Designing a minibinder against bacterial 7,8-dihydroneopterin aldolase

This site on 7,8-dihydroneopterin aldolase, an enzyme of folate biosynthesis, asks a binder to cover nonpolar groups while accommodating charges of both signs. The target's strand residues L9, A10, L11 and V29 and its helix residue L61 lie among acidic E8, D27 and E65 and basic R12, K25 and K57. Burying such charges without suitable partners is costly.

Target sequence: MDKIFIRELALRCIIGIYPEERREKQDIVINVEMHVDLRKAGRSDDLNDTVDYKSIKKAILKLVENSGFQLIESLAEKIADIALANEKVQQVVVTIDKPGALRFAKASAVEITRKRS

Starting binder, 92 residues: ESLEEELIREVDSLLRMVRRYAREKGMSELDKEALDVLSKYKEYVKKGMKEEFPELEREAERIIKKVKESDFDDYLKGRLWFTLRYLATHNF

All structures and effects on binding described here come from computational prediction, and none from laboratory measurement. Each variant is made from, and compared with, the parent sequence, meaning the best design so far. Substitutions always refer to the binder.

Variant 1. At the start, binder E6 in helix 1 forms salt bridges with target R12 and K25, G78 in helix 4 has no lasting contact, and terminal F92 rests on target K57, K58 and L61. Would E6R, G78Y and F92N together hurt how this binder sticks to the target? Prediction: No, they should help, actually. R6 pairs with target E65, Y78 hydrogen-bonds to target D27 and lies against P99, and N92 only grazes the lysines. Tyrosine plausibly adds a useful surface where glycine offers none, but its share cannot be separated. All three substitutions carry forward.

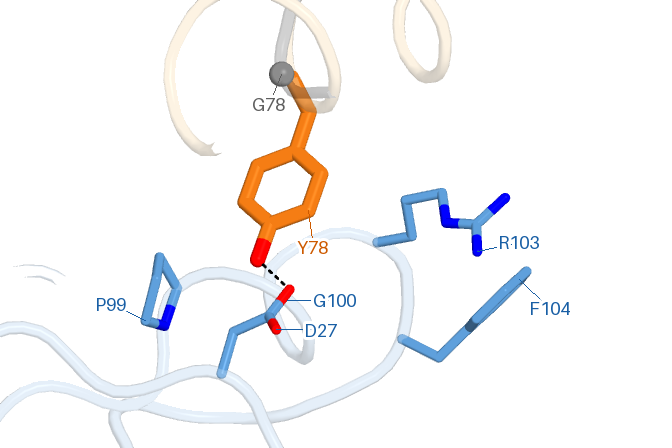
G78Y is shown near target D27, P99 and R103, with the old side chain in gray, the new one in orange and target residues in blue. Dashes in these pictures mark polar contacts in a single prediction; a bond that most other predictions lack is treated as absent in the text.

Variant 2. Binder E10 in helix 1 pairs with target R12, R79 in helix 4 sits near that same positive charge, and N92 skims target K57 and K58. If we make E10Q, R79I and N92D, do we lose affinity? Prediction: Yes, affinity falls. Q10 hydrogen-bonds to target R12, I79 has no regular partner, and D92 forms a salt bridge with target K57. Removing a likely repulsion and adding an ion pair sound helpful, so the contacts leave the loss unexplained. The parent sequence stays.

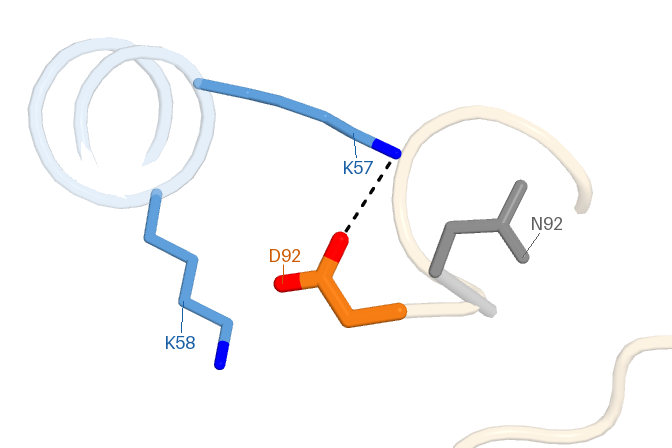
N92D is shown with target K57 and K58.

Variant 3. The binder's terminal N92 makes only glancing contact with target K57 and K58. Does N92Y improve binding, or is it a liability? Prediction: Neither; it's about neutral. Y92 settles against target K57, but a ring at the end of the chain may be too mobile or exposed to contribute much. N92 is retained.

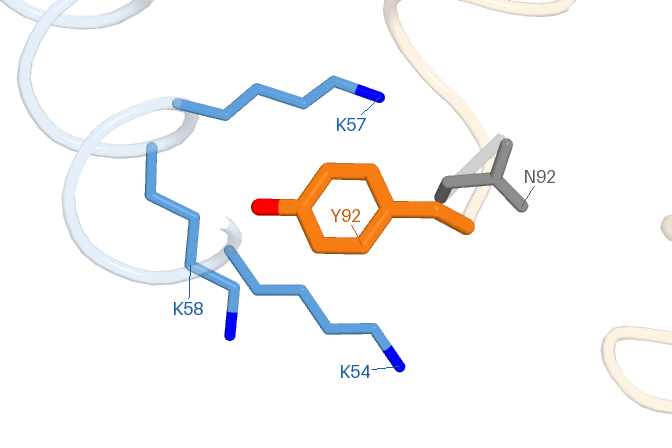
N92Y is shown with target K54, K57 and K58.

Variant 4. Binder E10 forms a salt bridge from helix 1 to target R12. Would E10S likely compromise the binder's hold on the target? Prediction: Unlikely; the hold would probably tighten. S10 has no persistent target contact, so no new interaction explains the gain. Perhaps ordering and partly desolvating the long glutamate costs more than its ion pair returns. S10 enters the parent sequence.

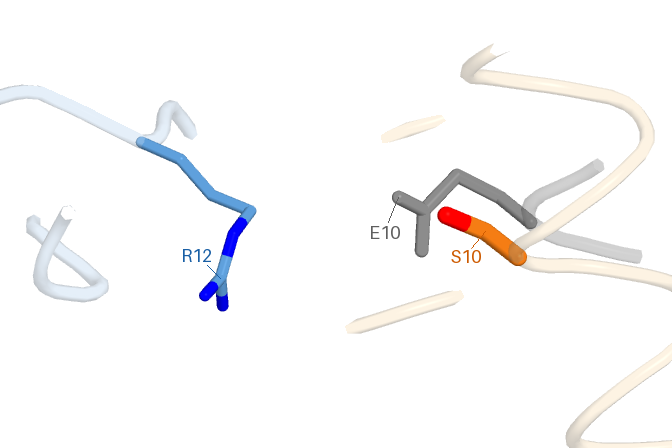
E10S is shown with target R12.

Variant 5. In binder helix 1, L3 brushes target E65 and S10 has no partner, while Y75 in helix 4 lies against target L102. Do L3R, S10D and Y75W impair binding? Prediction: Yes, binding is impaired. R3 and D10 form salt bridges with target E65 and R12, respectively, and W75 rests on target R103. The bulkier ring may suit this target loop poorly, though any of the substitutions could be responsible. None is kept.

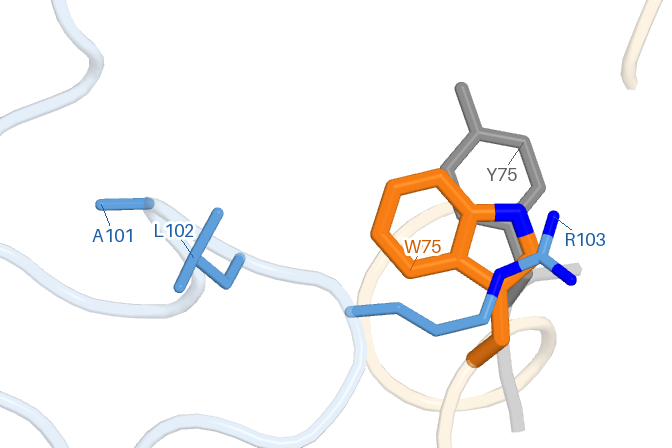
Y75W is shown with target A101, L102 and R103.

Variant 6. Binder R85 in helix 4 hydrogen-bonds to the backbone of target E8 and pairs with its carboxylate. Does R85Q push affinity up or down? Prediction: Down. Q85 keeps the backbone bond and lies against target E8 and A10, and binder T89 also gains contact with A10, but the salt bridge goes. Arginine's length and positive charge probably suit this acidic spot better than a neutral amide does. R85 stays.

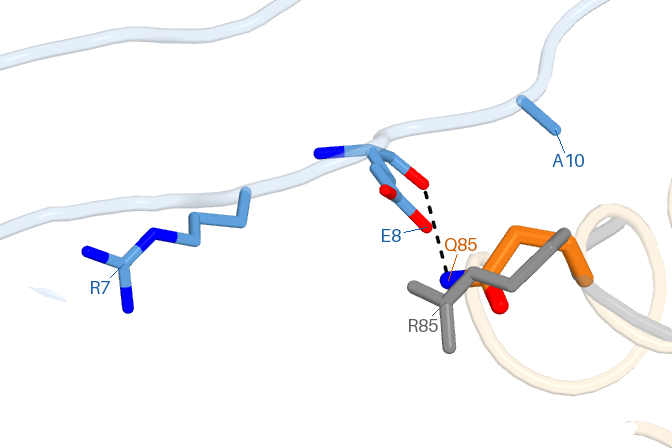
R85Q is shown with target R7, E8 and A10.

Variant 7. Binder R85 engages both backbone and side chain of target E8, A88 in the same helix just reaches target K57, and N92 now has no stable contact. Would R85H, A88S and N92K hurt binding? Prediction: Yes, they are expected to hurt badly. H85 touches target E8 without the hydrogen bond or salt bridge, S88 still grazes K57, and K92 skims target K54 and K58. Losing the arginine is a reasonable suspect, and a lysine among lysines may add to the damage. The parent sequence is unchanged.

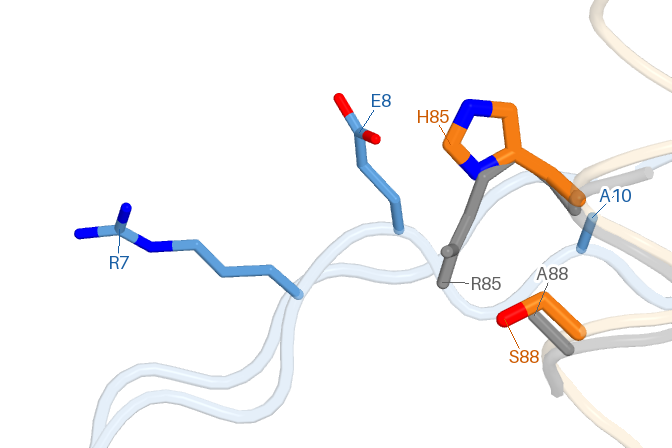
R85H and A88S are shown with target R7, E8 and A10.

Variant 8. Binder E52, in a loop, forms a salt bridge with target K54. If we make E52Q, do we lose affinity? Prediction: Yes, affinity drops. Q52 no longer holds onto the target. Glutamine has nearly the shape of glutamate, so the negative charge is probably what counts here. E52 stays.

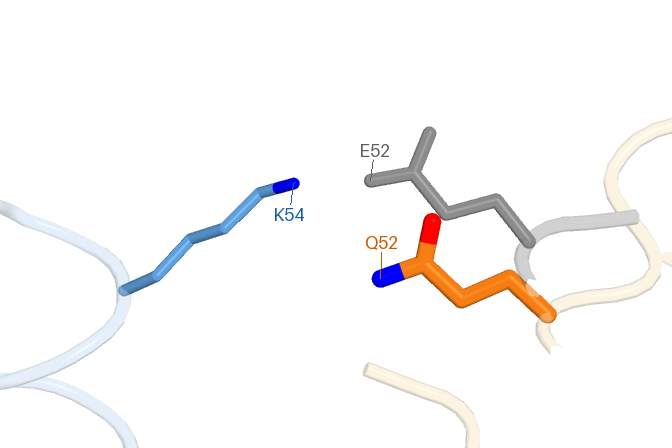
E52Q is shown with target K54.

Variant 9. Binder L3 and A88 lightly touch target E65 and K57, respectively, and S10 has no partner. Does combining L3R, S10D and A88L improve binding, or is it a liability? Prediction: It improves binding. D10 pairs with target R12, while R3 and L88 remain marginal contacts. Binder R6 now lies against target R12 despite their like charges, and binder W81 meets target E8, whose salt bridge to R85 is lost. Variant 5 shares L3R and S10D, so adding L88, keeping Y75, or both may make the difference, perhaps through a small shift in how the binder sits. All three substitutions carry forward.

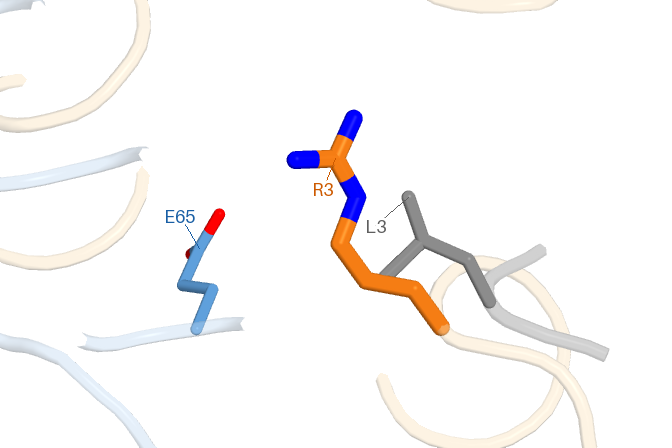
L3R is shown with target E65, with the old binder superimposed on the new pose.

Variant 10. Binder V11 in helix 1 makes no sustained contact with the target. Would V11I likely compromise the binder's hold? Prediction: Yes, it likely would. I11 stays clear of the target too, but binder R6 and R85 lose their packing against target R12 and E8, respectively. The extra carbon may disturb how the binder's own helices fit together. V11 is retained.

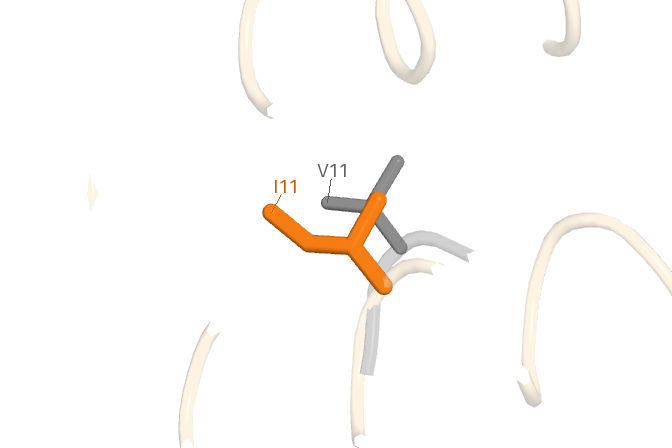
V11I is shown, with no target residue near enough to be drawn.

Variant 11. Binder R6 lies against the similarly charged target R12. Does R6T impair binding? Prediction: Yes, binding is impaired. T6 scarcely reaches R12, and binder W81 and H90 lose their packing on target E8 and E65, respectively, although R85 regains its salt bridge. Arginines can stack when nearby acids offset their charge, and binder D10 may allow that here. R6 stays.

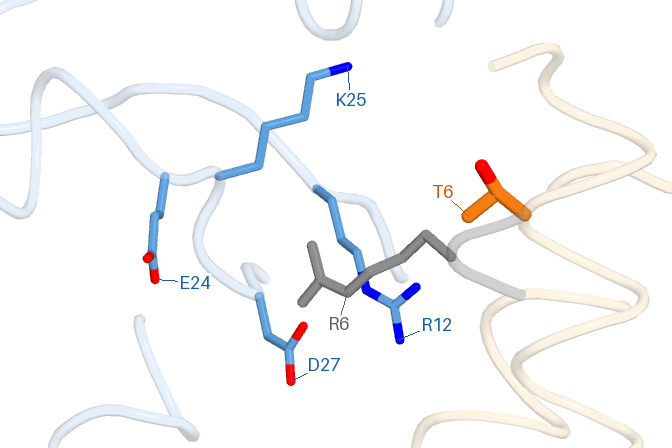
R6T is shown with target R12, E24, K25 and D27.

Variant 12. Binder R85 now rests on target E8 and hydrogen-bonds to its backbone. Does R85S move affinity up or down? Prediction: Down. S85 manages only a faint contact with target A10. Serine seems too short to reach E8, and arginine appears useful even without a steady salt bridge. The parent sequence keeps R85.

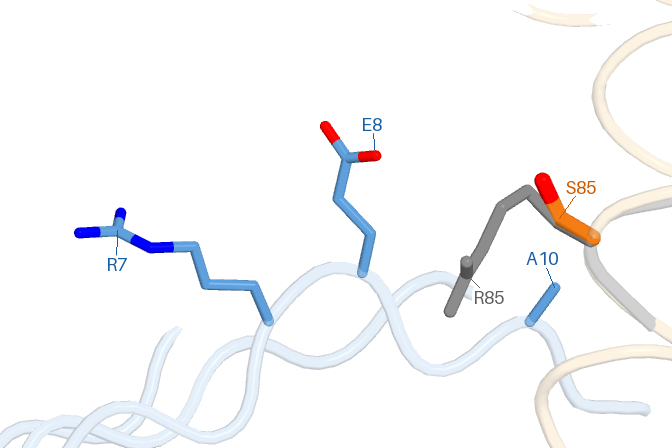
R85S is shown with target R7, E8 and A10.

Variant 13. In binder helix 4, D74 has no fixed partner, and F82 covers target A10, R12, D27 and V29. Binder T89 nestles against target L9, A10, L11 and L61, hydrogen-bonding to the backbone of A10 and, through its own backbone, to K57. Would D74Q, F82L and T89A hurt binding? Prediction: Yes, severely. The variant cannot be placed reliably on the target, so its contacts are unknown. Shrinking two central side chains and removing the threonine hydroxyl is the likely cause, though no substitution is isolated. All are discarded.

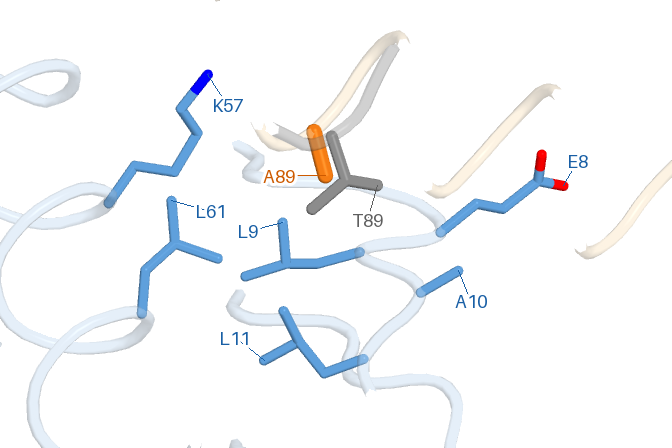
T89A is shown with target L9, A10, L11, K57 and L61.

Variant 14. Binder D10 forms a salt bridge with target R12. If we make D10N, do we lose affinity? Prediction: Yes, affinity falls. N10 hardly meets R12, binder R6 moves from R12 toward target K25, and binder W81 leaves target E8. Serine outperforms glutamate at this position in variant 4, so an acid is not always preferable, but in the present arrangement the short carboxylate may steady the neighboring arginines. D10 stays.

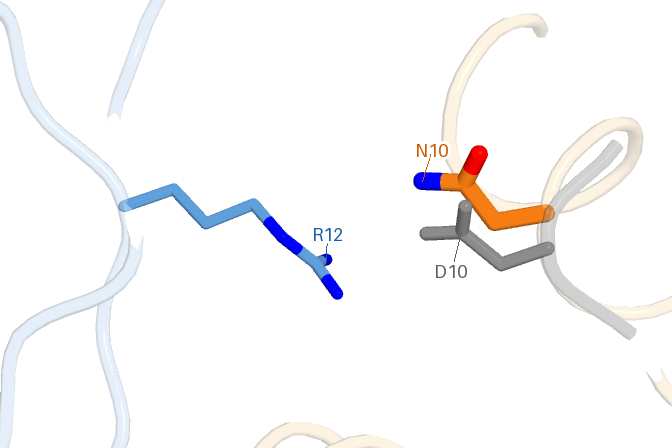
D10N is shown with target R12.

Variant 15. Binder Y86 in helix 4 lies across target L11 and R12. Does Y86K improve binding, or is it a liability? Prediction: It's a major liability. No dependable bound arrangement emerges. Lysine probably fails both by removing a broad ring from target L11 and by bringing a positive charge toward R12. Y86 is retained.

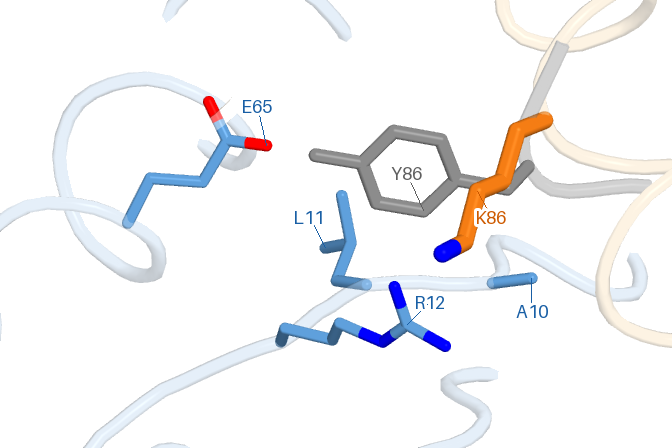
Y86K is shown with target A10, L11, R12 and E65, with the variant superimposed on the earlier design's pose.

Variant 16. Binder R6 and D10 both engage target R12, and F82 spans target A10, R12, D27 and V29. Would R6E, D10E and F82I likely compromise the binder's hold? Prediction: Yes, and by a wide margin. E6 pairs with target K25 and E10 with R12, but I82 touches only target D27, and binder T89 loses its packing on target A10. The salt bridges apparently cannot make up for the lost coverage, although the helix 1 substitutions may do harm of their own. The parent sequence stands.

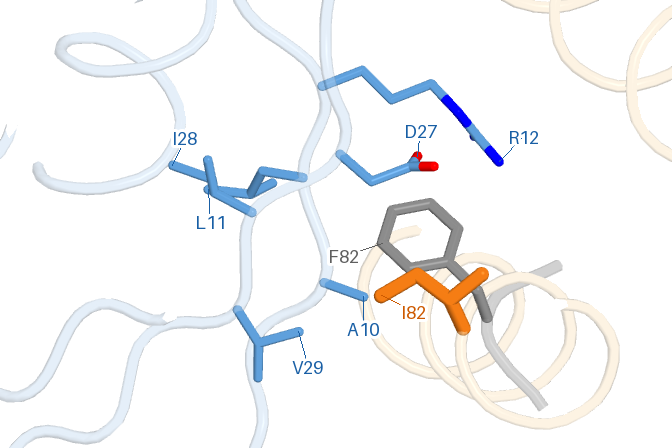
F82I is shown with target A10, R12, D27 and V29.

Variant 17. Binder D10 pairs with target R12, Y75 rests on target R103, and Y78 hydrogen-bonds to target D27 while touching P99. Do D10E, Y75E and Y78G impair binding? Prediction: Yes, binding is greatly impaired. E10 bridges target R12 and K25, E75 just brushes target A101 and L102, and G78 loses contact. Binder R6 switches to target E65, binder S13 hydrogen-bonds to R12 and F82 gains target L11, while binder T89 leaves target L61. Removing both tyrosines from beside the target loop plausibly outweighs these new contacts, though D10E may contribute. None is kept.

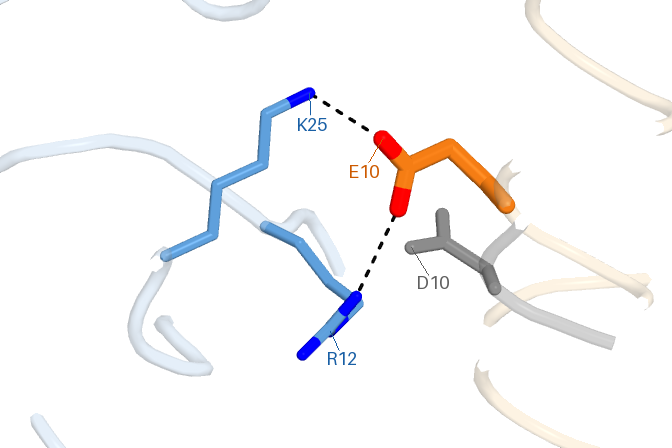
D10E is shown with target R12 and K25, with the old binder superimposed on the new pose.

The best design overall is variant 9, which differs from the start by L3R, E6R, E10D, G78Y, A88L and F92N. It is predicted to bind far better than the starting binder, and its interface is modelled with confidence.

Final sequence: ESREERLIRDVDSLLRMVRRYAREKGMSELDKEALDVLSKYKEYVKKGMKEEFPELEREAERIIKKVKESDFDDYLKYRLWFTLRYLLTHNN

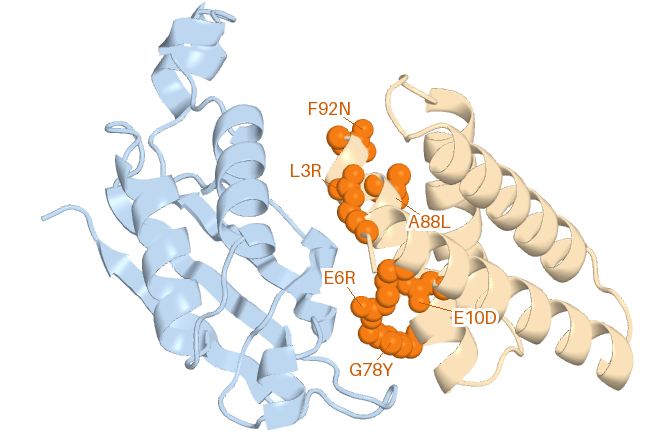
The whole final complex is shown with the target in pale blue, the binder in pale orange and the side chains that differ from the start as orange spheres.

The predictions favor an interface carried by binder helix 4, with aromatic rings over the target's strands and adjoining loop: Y86 on L11 and R12, F82 across A10, R12, D27 and V29, and Y78 between D27 and P99. They also favor a long, basic R85 at target E8 and a compact T89 that both packs and hydrogen-bonds at target A10. Of these, only Y86 and R85 are tested alone. Binder Y75, W81 and H90 complete the modelled surface at target R103, E8 and V29, and E65, respectively.

Around this center, the predictions favor binder R6 with a short, acidic D10 beside target R12, a negative charge at binder position 52, and valine over isoleucine at position 11, while position 92 accepts asparagine or tyrosine. They argue against shortening R85, putting lysine at position 86, or giving up aromatic coverage for extra salt bridges, which on this charged surface are an unreliable guide to predicted affinity.